# Exploring a minibinder's interface with a bacterial EthD family reductase

The target, a bacterial EthD family reductase: MGNYTMVVFTSPVEGREDDYNDWYDNQHLGDVIAAAGFDRAERLRLTDIGTPTAGLHRYLALYQVETDDPESAWKGLLAAAGTDAMPMSDAIDLEKSSIGLFETITERRADR

The starting design, an 82-residue minibinder: DSEFDIDVDIEELLKDEETMRRILERNLEKILERNPFIAFAFIALKVAIRKKLKEYFKDDKKFKKAMAKVNKVVMKIADELQ

The predicted pose of the binder on its target:
Amino acid sequence: MGNYTMVVFTSPVEGREDDYNDWYDNQHLGDVIAAAGFDRAERLRLTDIGTPTAGLHRYLALYQVETDDPESAWKGLLAAAGTDAMPMSDAIDLEKSSIGLFETITERRADR
Amino acid sequence: DSEFDIDVDIEELLKDEETMRRILERNLEKILERNPFIAFAFIALKVAIRKKLKEYFKDDKKFKKAMAKVNKVVMKIADELQ
Repeated sequence: MGNYTMVVFTSPVEGREDDYNDWYDNQHLGDVIAAAGFDRAERLRLTDIGTPTAGLHRYLALYQVETDDPESAWKGLLAAAGTDAMPMSDAIDLEKSSIGLFETITERRADR
Repeated sequence: DSEFDIDVDIEELLKDEETMRRILERNLEKILERNPFIAFAFIALKVAIRKKLKEYFKDDKKFKKAMAKVNKVVMKIADELQ
């Protein structure tokens, strides 16, 4: 049994940012959760704080699951993507996307 | 278009599973030249094929049946790369 986070960096097609965010927020997150069996998801936007490294995507999605079969989540995502279960918007720039599945190896919380 | 346009003859694609696999693998390699992340390459391939099948088939049942076959072969390729 382990805790996994799927980390997805994506970018909108130029001029399509509102469509991309609407699709992602209102449809895509839920479709990914359902297809892969994730427990929760959140979307993050890069801030200018700290002068971030050049070339980073401005948008990030994190999907989290506790499971003893993380490969099943990956296979579920791949099987559903581009089907009626997970329609893909033409507002996402798939060419500039990156994805990885990370396992939690250490967790520490503030002593409060 | 701005996405991955693939060069696929739908009649050849649907000829048999061996032919379908070779066509899918060839196009996957082309996509990987532009984005080396294999997960997105499979997704991009499926999205591009779905678009071409939808243009080719007016009958929704035929489109869905063809797309289901493509999806099965894509998943076989993905399983063998693991």

The site on the target has three parts: a helix bearing Trp74, Lys75, Leu78 and Ala79, the following loop from Ala81 to Met88, and a stretch from Leu94 to Ile99 that passes from loop into strand. The binder faces it mainly with helices 3 and 4 and the loop leading into helix 3.

All structures and outcomes come from a prediction model's assessment of the interface, with nothing measured in a lab. Each candidate is made from, and compared with, the working design, meaning the best one so far.

## R34E and F42R

Binder Arg34 forms a salt bridge with target Glu95, and binder Phe42 rests against target Leu78. What happens when the first reverses its charge and the second gains one?

Result: The candidate ranks lower and is dropped. It cannot be placed reliably on the target, so its contacts are unknown. Repulsion from Glu95 and a charge beside nonpolar Leu78 are both plausible causes.

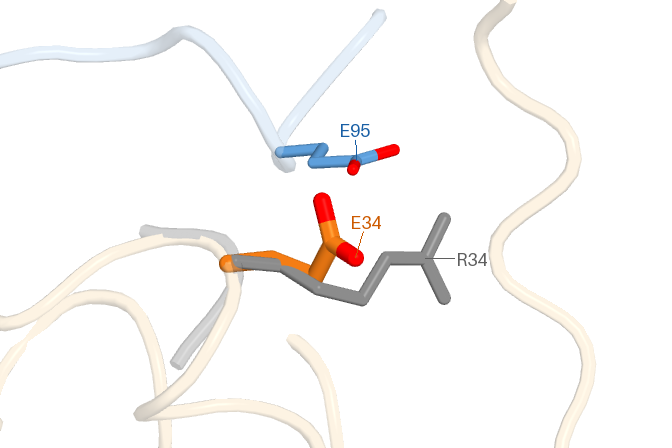
R34E is shown with target Glu95, with the old side chain in gray, the new one in orange and the target's residue in blue. The close-ups each come from a single predicted structure, whose polar contacts are dashed; the text follows the consensus of the predictions, so the two can differ.

## F37L and I43K

Binder Phe37 lies against target Ser98, while Ile43, on binder helix 3, meets target Ala81. How do leucine and lysine fare in their places?

Result: This pair scores far below the working design, and its position on the target is uncertain. Burying a lysine's charge may be costly, although the two substitutions cannot be judged separately.

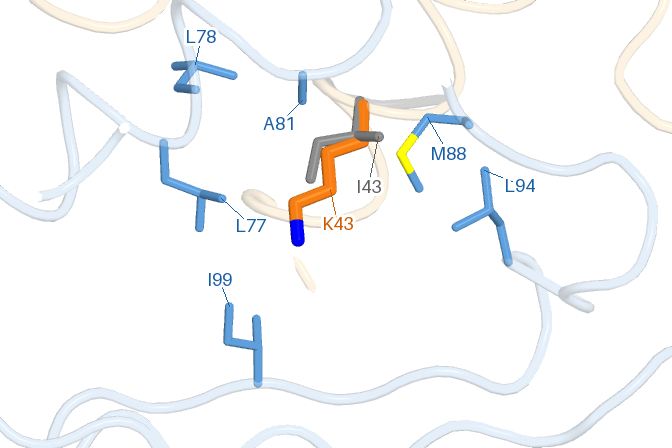
I43K is overlaid on the earlier design's pose, among target Leu78, Ala81, Met88, Leu94 and Ile99.

## M75K

Met75, on binder helix 4, sits against target Leu78 and Ala79. Can lysine, similarly long and flexible but charged, stand in for it?

Result: The substitution is predicted to impair binding, so Met75 stays. No dependable model of the complex emerges, but these nonpolar target side chains probably prefer an uncharged neighbor.

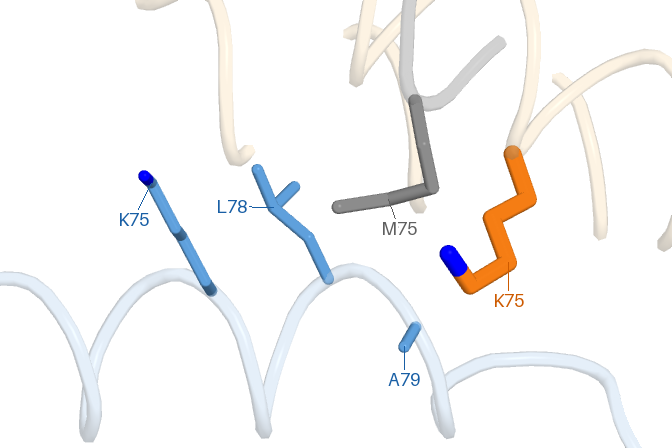
M75K appears beside target Lys75, Leu78 and Ala79.

## S2D and F37Y

Binder Ser2 grazes target Val13, and binder Phe37 contacts target Ser98. What follows from making the serine acidic and adding a hydroxyl to the ring?

Result: The ranking hardly moves, and neither substitution is kept. Binder Asp2 has no consistent partner, while Tyr37 lies against target Ser98 as before, suggesting that the hydroxyl adds little.

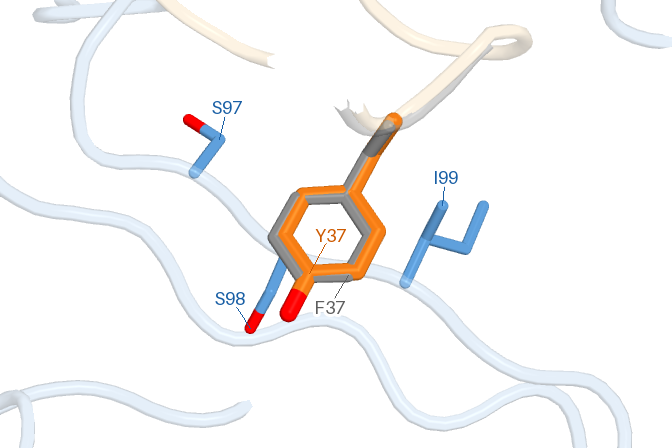
F37Y is shown with target Ser97, Ser98 and Ile99.

## F37N and F42V

Here the binder gives up two aromatic rings, Phe37 against target Ser98 and Phe42 against target Leu78. How do the smaller asparagine and valine compare?

Result: The candidate ranks higher and becomes the working design. Binder Asn37 hydrogen-bonds to the backbone of target Ile99, while Val42 only brushes target Leu78. An amide suits the exposed backbone of a strand, so the new bond may explain the gain, though either substitution could contribute.

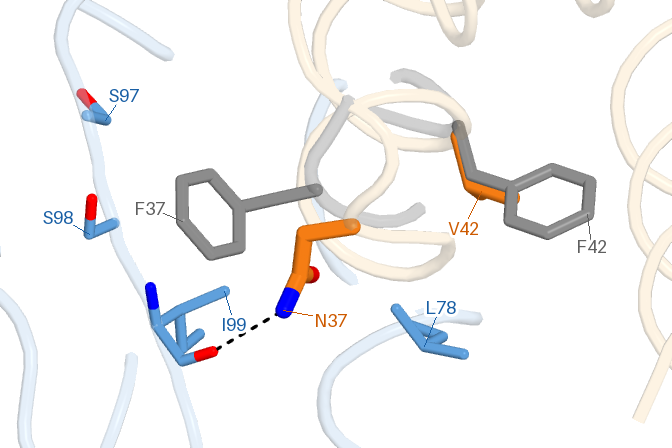
F37N and F42V appear with target Leu78, Ser97, Ser98 and Ile99.

## N35T and R50H

In the working design, binder Asn35 hydrogen-bonds to the backbone of target Ser97, and binder Arg50 forms a salt bridge with target Asp84. What do threonine and histidine do here?

Result: The two designs score about the same, and the working design stands. Binder Thr35 leans on target Glu95, and His50 just reaches target Gly82 and Asp84. Two polar interactions disappear without evident cost, which the contacts alone do not explain.

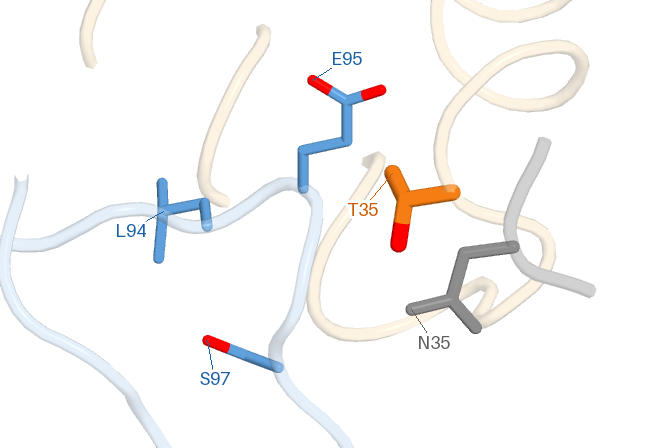
N35T is shown beside target Leu94, Glu95 and Ser97.

## F40I

Phe40, on binder helix 3, lies against target Leu94, Glu95 and Ser97. Does it matter if its flat ring becomes a smaller, branched hydrocarbon?

Result: F40I is predicted to improve binding greatly and joins the working design. Binder Ile40 contacts target Leu94, Ser97, Ser98 and Ile99. Elsewhere, binder Asn35 and Asn71 gain hydrogen bonds to the backbones of target Leu94 and Ala79, respectively, and binder Ile43 reaches target Leu78. Isoleucine probably fits this surface more closely, letting the surrounding interface settle.

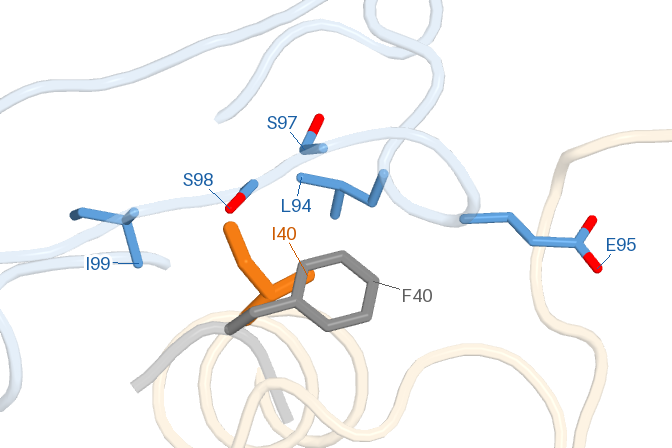
F40I appears among target Leu94, Glu95, Ser97, Ser98 and Ile99.

## F4Q and K64E

Phe4, near the binder's N-terminus, rests on target Leu94 and Glu95, while Lys64 of helix 4 skims target Asp84. What is the effect of a polar residue at the first position and a reversed charge at the second?

Result: Predicted binding is essentially unchanged, and the pair is set aside. Binder Gln4 makes no lasting contact, Glu64 sits near the like-charged target Asp84, and Asn35 loses its bond to target Leu94. Such tolerance suggests that both substituted positions are peripheral.

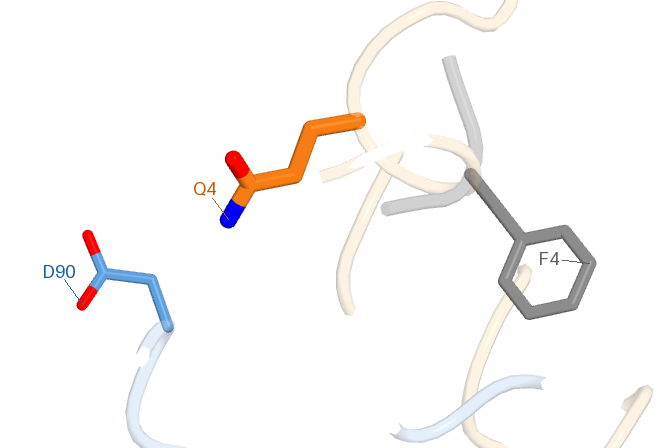
F4Q is shown with target Asp90, with the old binder overlaid on the new pose.

## M67H

Met67, on binder helix 4, has only glancing contact with target Gly82. How does a polar histidine ring compare?

Result: It ranks about level, so Met67 remains. Binder His67 lightly touches target Gly82 and Thr83, and binder Gln82 gains a hydrogen bond to target Trp74. Binder Ile43 loses target Met88, and Asn71 loses its bond to target Ala79, so these shifts may offset one another.

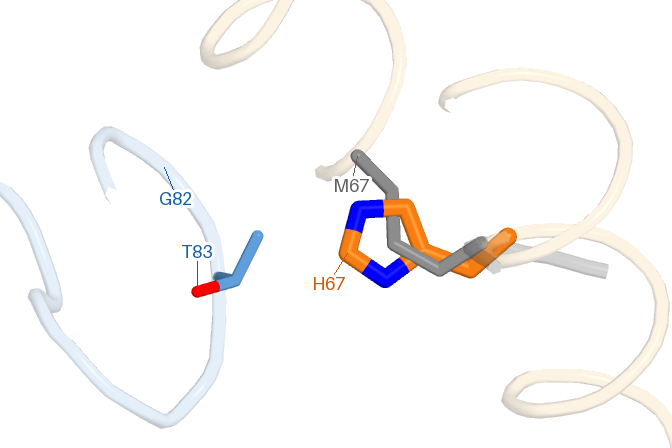
M67H appears next to target Gly82 and Thr83.

## A39V and D79Q

Ala39, on binder helix 3, sits against target Trp74, and Asp79, on helix 4, currently just reaches target Lys75. What comes of enlarging the first and neutralizing the second?

Result: The candidate ranks far lower and is discarded. Binder Val39 touches target Trp74, Leu78 and Ile99, while Gln79 has no regular partner. The three contacts that arose elsewhere with F40I all vanish. Valine may wedge the surfaces apart even as it touches more residues, though the lost charge could also matter.

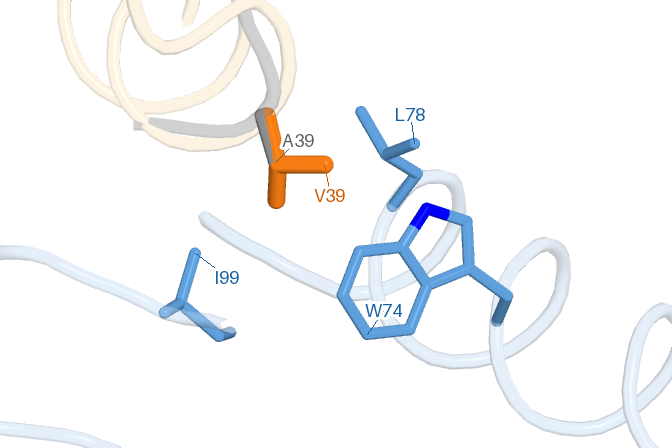
A39V is shown among target Trp74, Leu78 and Ile99.

## K46F and D79W

Lys46, on binder helix 3, hydrogen-bonds to the backbone of target Leu78, Ala79 and Ala81, and binder Asp79 grazes target Lys75. How does the interface respond to two aromatic replacements?

Result: Together they are predicted to impair binding severely. Binder Phe46 rests on target Ala81, and Trp79 on target Glu71 and Lys75. This packing probably cannot repay the lost hydrogen bonds, but the pair does not isolate either substitution.

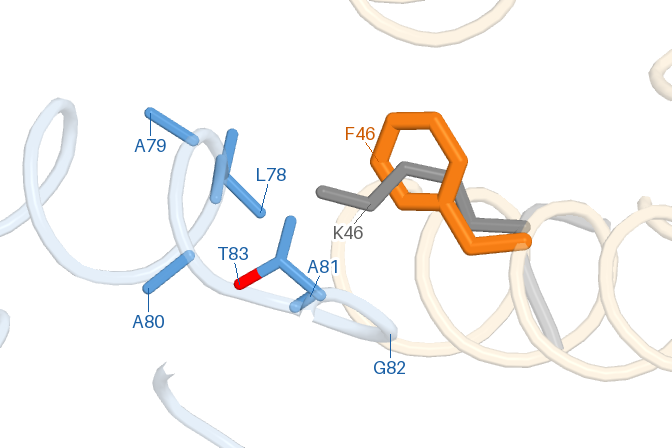
K46F appears with the target segment from Leu78 to Thr83.

## K46I

Binder Lys46, with its bonds to the backbone of target Leu78, Ala79 and Ala81, now changes alone. What does isoleucine do in its place?

Result: This candidate scores far below the working design. Binder Ile46 contacts target Gly82, and Arg50 gains a bond to that glycine's backbone. However, binder Asn35 loses its bond to target Leu94, Ile40 its packing there, and Ile43 its contact with target Leu78. Lysine likely caps the end of the target helix, where free backbone carbonyls welcome a positive hydrogen-bond donor, a role no hydrocarbon can fill.

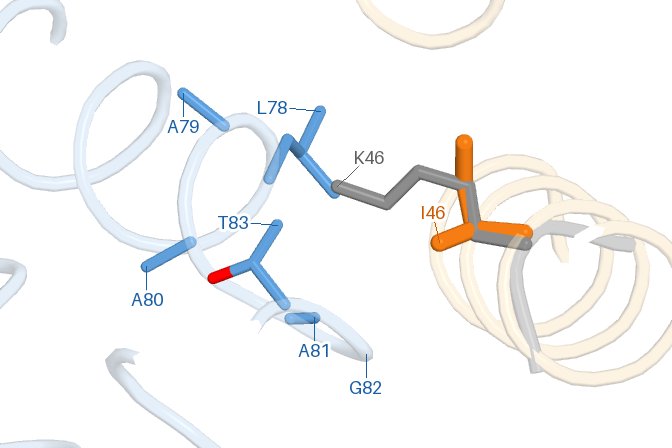
K46I is shown beside target residues Leu78 through Thr83.

## K46D and Q82F

Aspartate replaces binder Lys46 at the backbone of target Leu78, Ala79 and Ala81, and phenylalanine replaces the binder's terminal Gln82, which brushes target Glu71 and Trp74. Where does this combination rank?

Result: It ranks far lower, and the working design keeps both original residues. Binder Asp46 scarcely reaches target Leu78 and Ala81. Binder Phe82 settles on target Trp74 and Leu78, and Arg50 on target Gly82 and Thr83, but binder Val42, Ile43 and Asn71 lose contacts. Negatively charged aspartate cannot donate bonds to carbonyls, which fits the proposed capping role, although Q82F may share the blame.

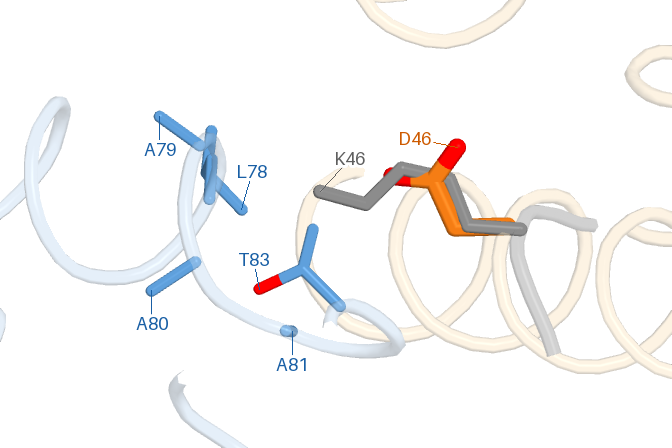
K46D appears with target Leu78, Ala79, Ala80, Ala81 and Thr83.

## N35Q and V42L

Binder Asn35 bonds to the backbone of target Leu94, Glu95 and Ser97, and binder Val42 now rests on target Leu78. What happens when each grows by one carbon?

Result: The candidate scores above the working design and replaces it. Binder Gln35 keeps the same backbone partners, while Leu42 makes no consistent target contact. Binder Asp79 gains a salt bridge with target Lys75, and Ile43 leaves target Leu78. A small repositioning may help, but the contacts do not show which substitution is responsible.

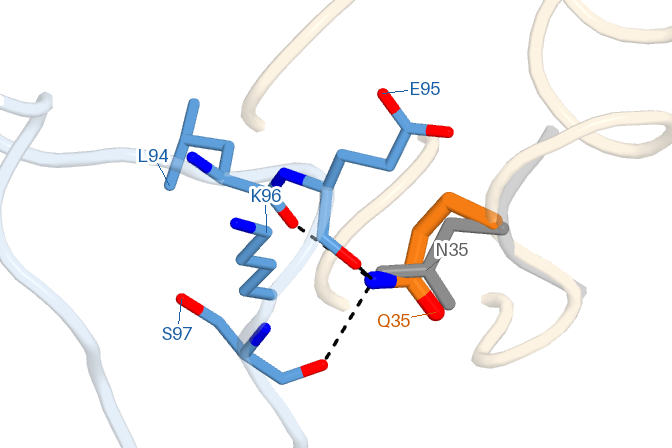
N35Q is shown with target Leu94, Glu95, Lys96 and Ser97.

## M67F

Binder Met67 still only skims target Gly82. Does a broad, nonpolar ring make a difference beside this loop?

Result: The score stays much the same, and M67F is not adopted. Binder Phe67 lies against target Gly82 and Thr83, and binder Ile43, Lys46 and Arg50 add contacts with target Leu78, Ala81 and Gly82, respectively. Extra contact here apparently contributes little.

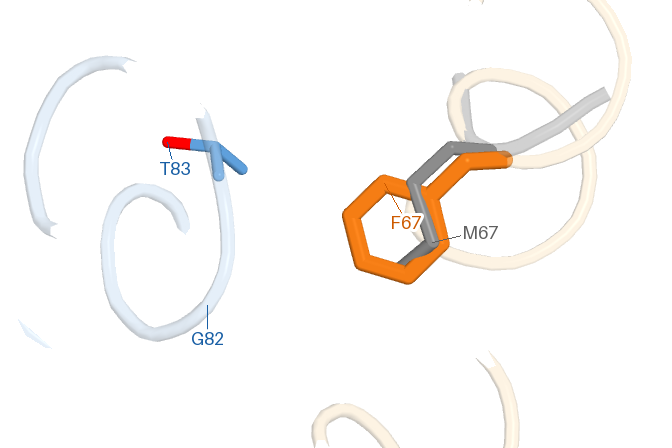
M67F appears beside target Gly82 and Thr83.

## K65T and M67F

On binder helix 4, Lys65 has no regular target partner, and Met67 lightly touches target Gly82. How does the phenylalanine fare with a threonine nearby?

Result: The pair ranks about even with the working design and is left out. Binder Thr65 finds no stable contact, and Phe67 again meets target Gly82 and Thr83. Neither position seems to limit this interface.

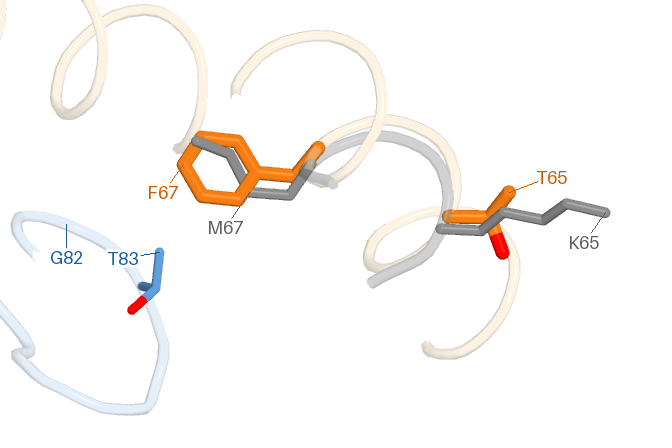
M67F and K65T are shown with target Gly82 and Thr83.

## The design with N35Q, F37N, F40I and F42L

The best design overall is: DSEFDIDVDIEELLKDEETMRRILERNLEKILERQPNIAIALIALKVAIRKKLKEYFKDDKKFKKAMAKVNKVVMKIADELQ

It ranks far higher than the starting design, and its interface is predicted with confidence. Binder position 42 reaches leucine by way of valine.

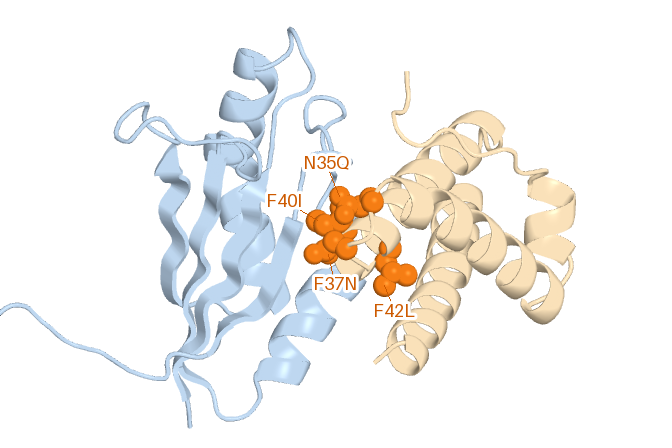
The whole final complex shows the target in pale blue, the binder in pale orange and the side chains that differ from the start as orange spheres.

## What this target wants from a binder

The predictions favor polar side chains that meet exposed target backbone. The clearest case is binder Lys46 at the end of the target helix, since every candidate replacing it ranks far lower. Binder Gln35 and Asn37 bond to the target backbone between Leu94 and Ile99, though each arrives with a second substitution, and a candidate with Thr35 ranks level.

Between these anchors, the predictions favor nonpolar residues of fitting size. Binder Ile40, against target Leu94 and Ser97 to Ile99, gives the only gain traced to a single substitution. The best design also keeps Ala39 against target Trp74, Ile43 and Val47 against target Met88, and Met75 against target Leu78 and Ala79. Around them, salt bridges join binder Arg34 to target Glu95, Asp79 to target Lys75, and the apparently replaceable Arg50 and Lys64 to target Asp84.

The predictions argue against losing binder Lys46 or placing lysine at position 75. Evidence from paired substitutions also cautions against lysine at 43, extra bulk at 39, replacing Asp79, and combining R34E with F42R. The changes tried at binder positions 2, 4, 64, 65 and 67 make little predicted difference.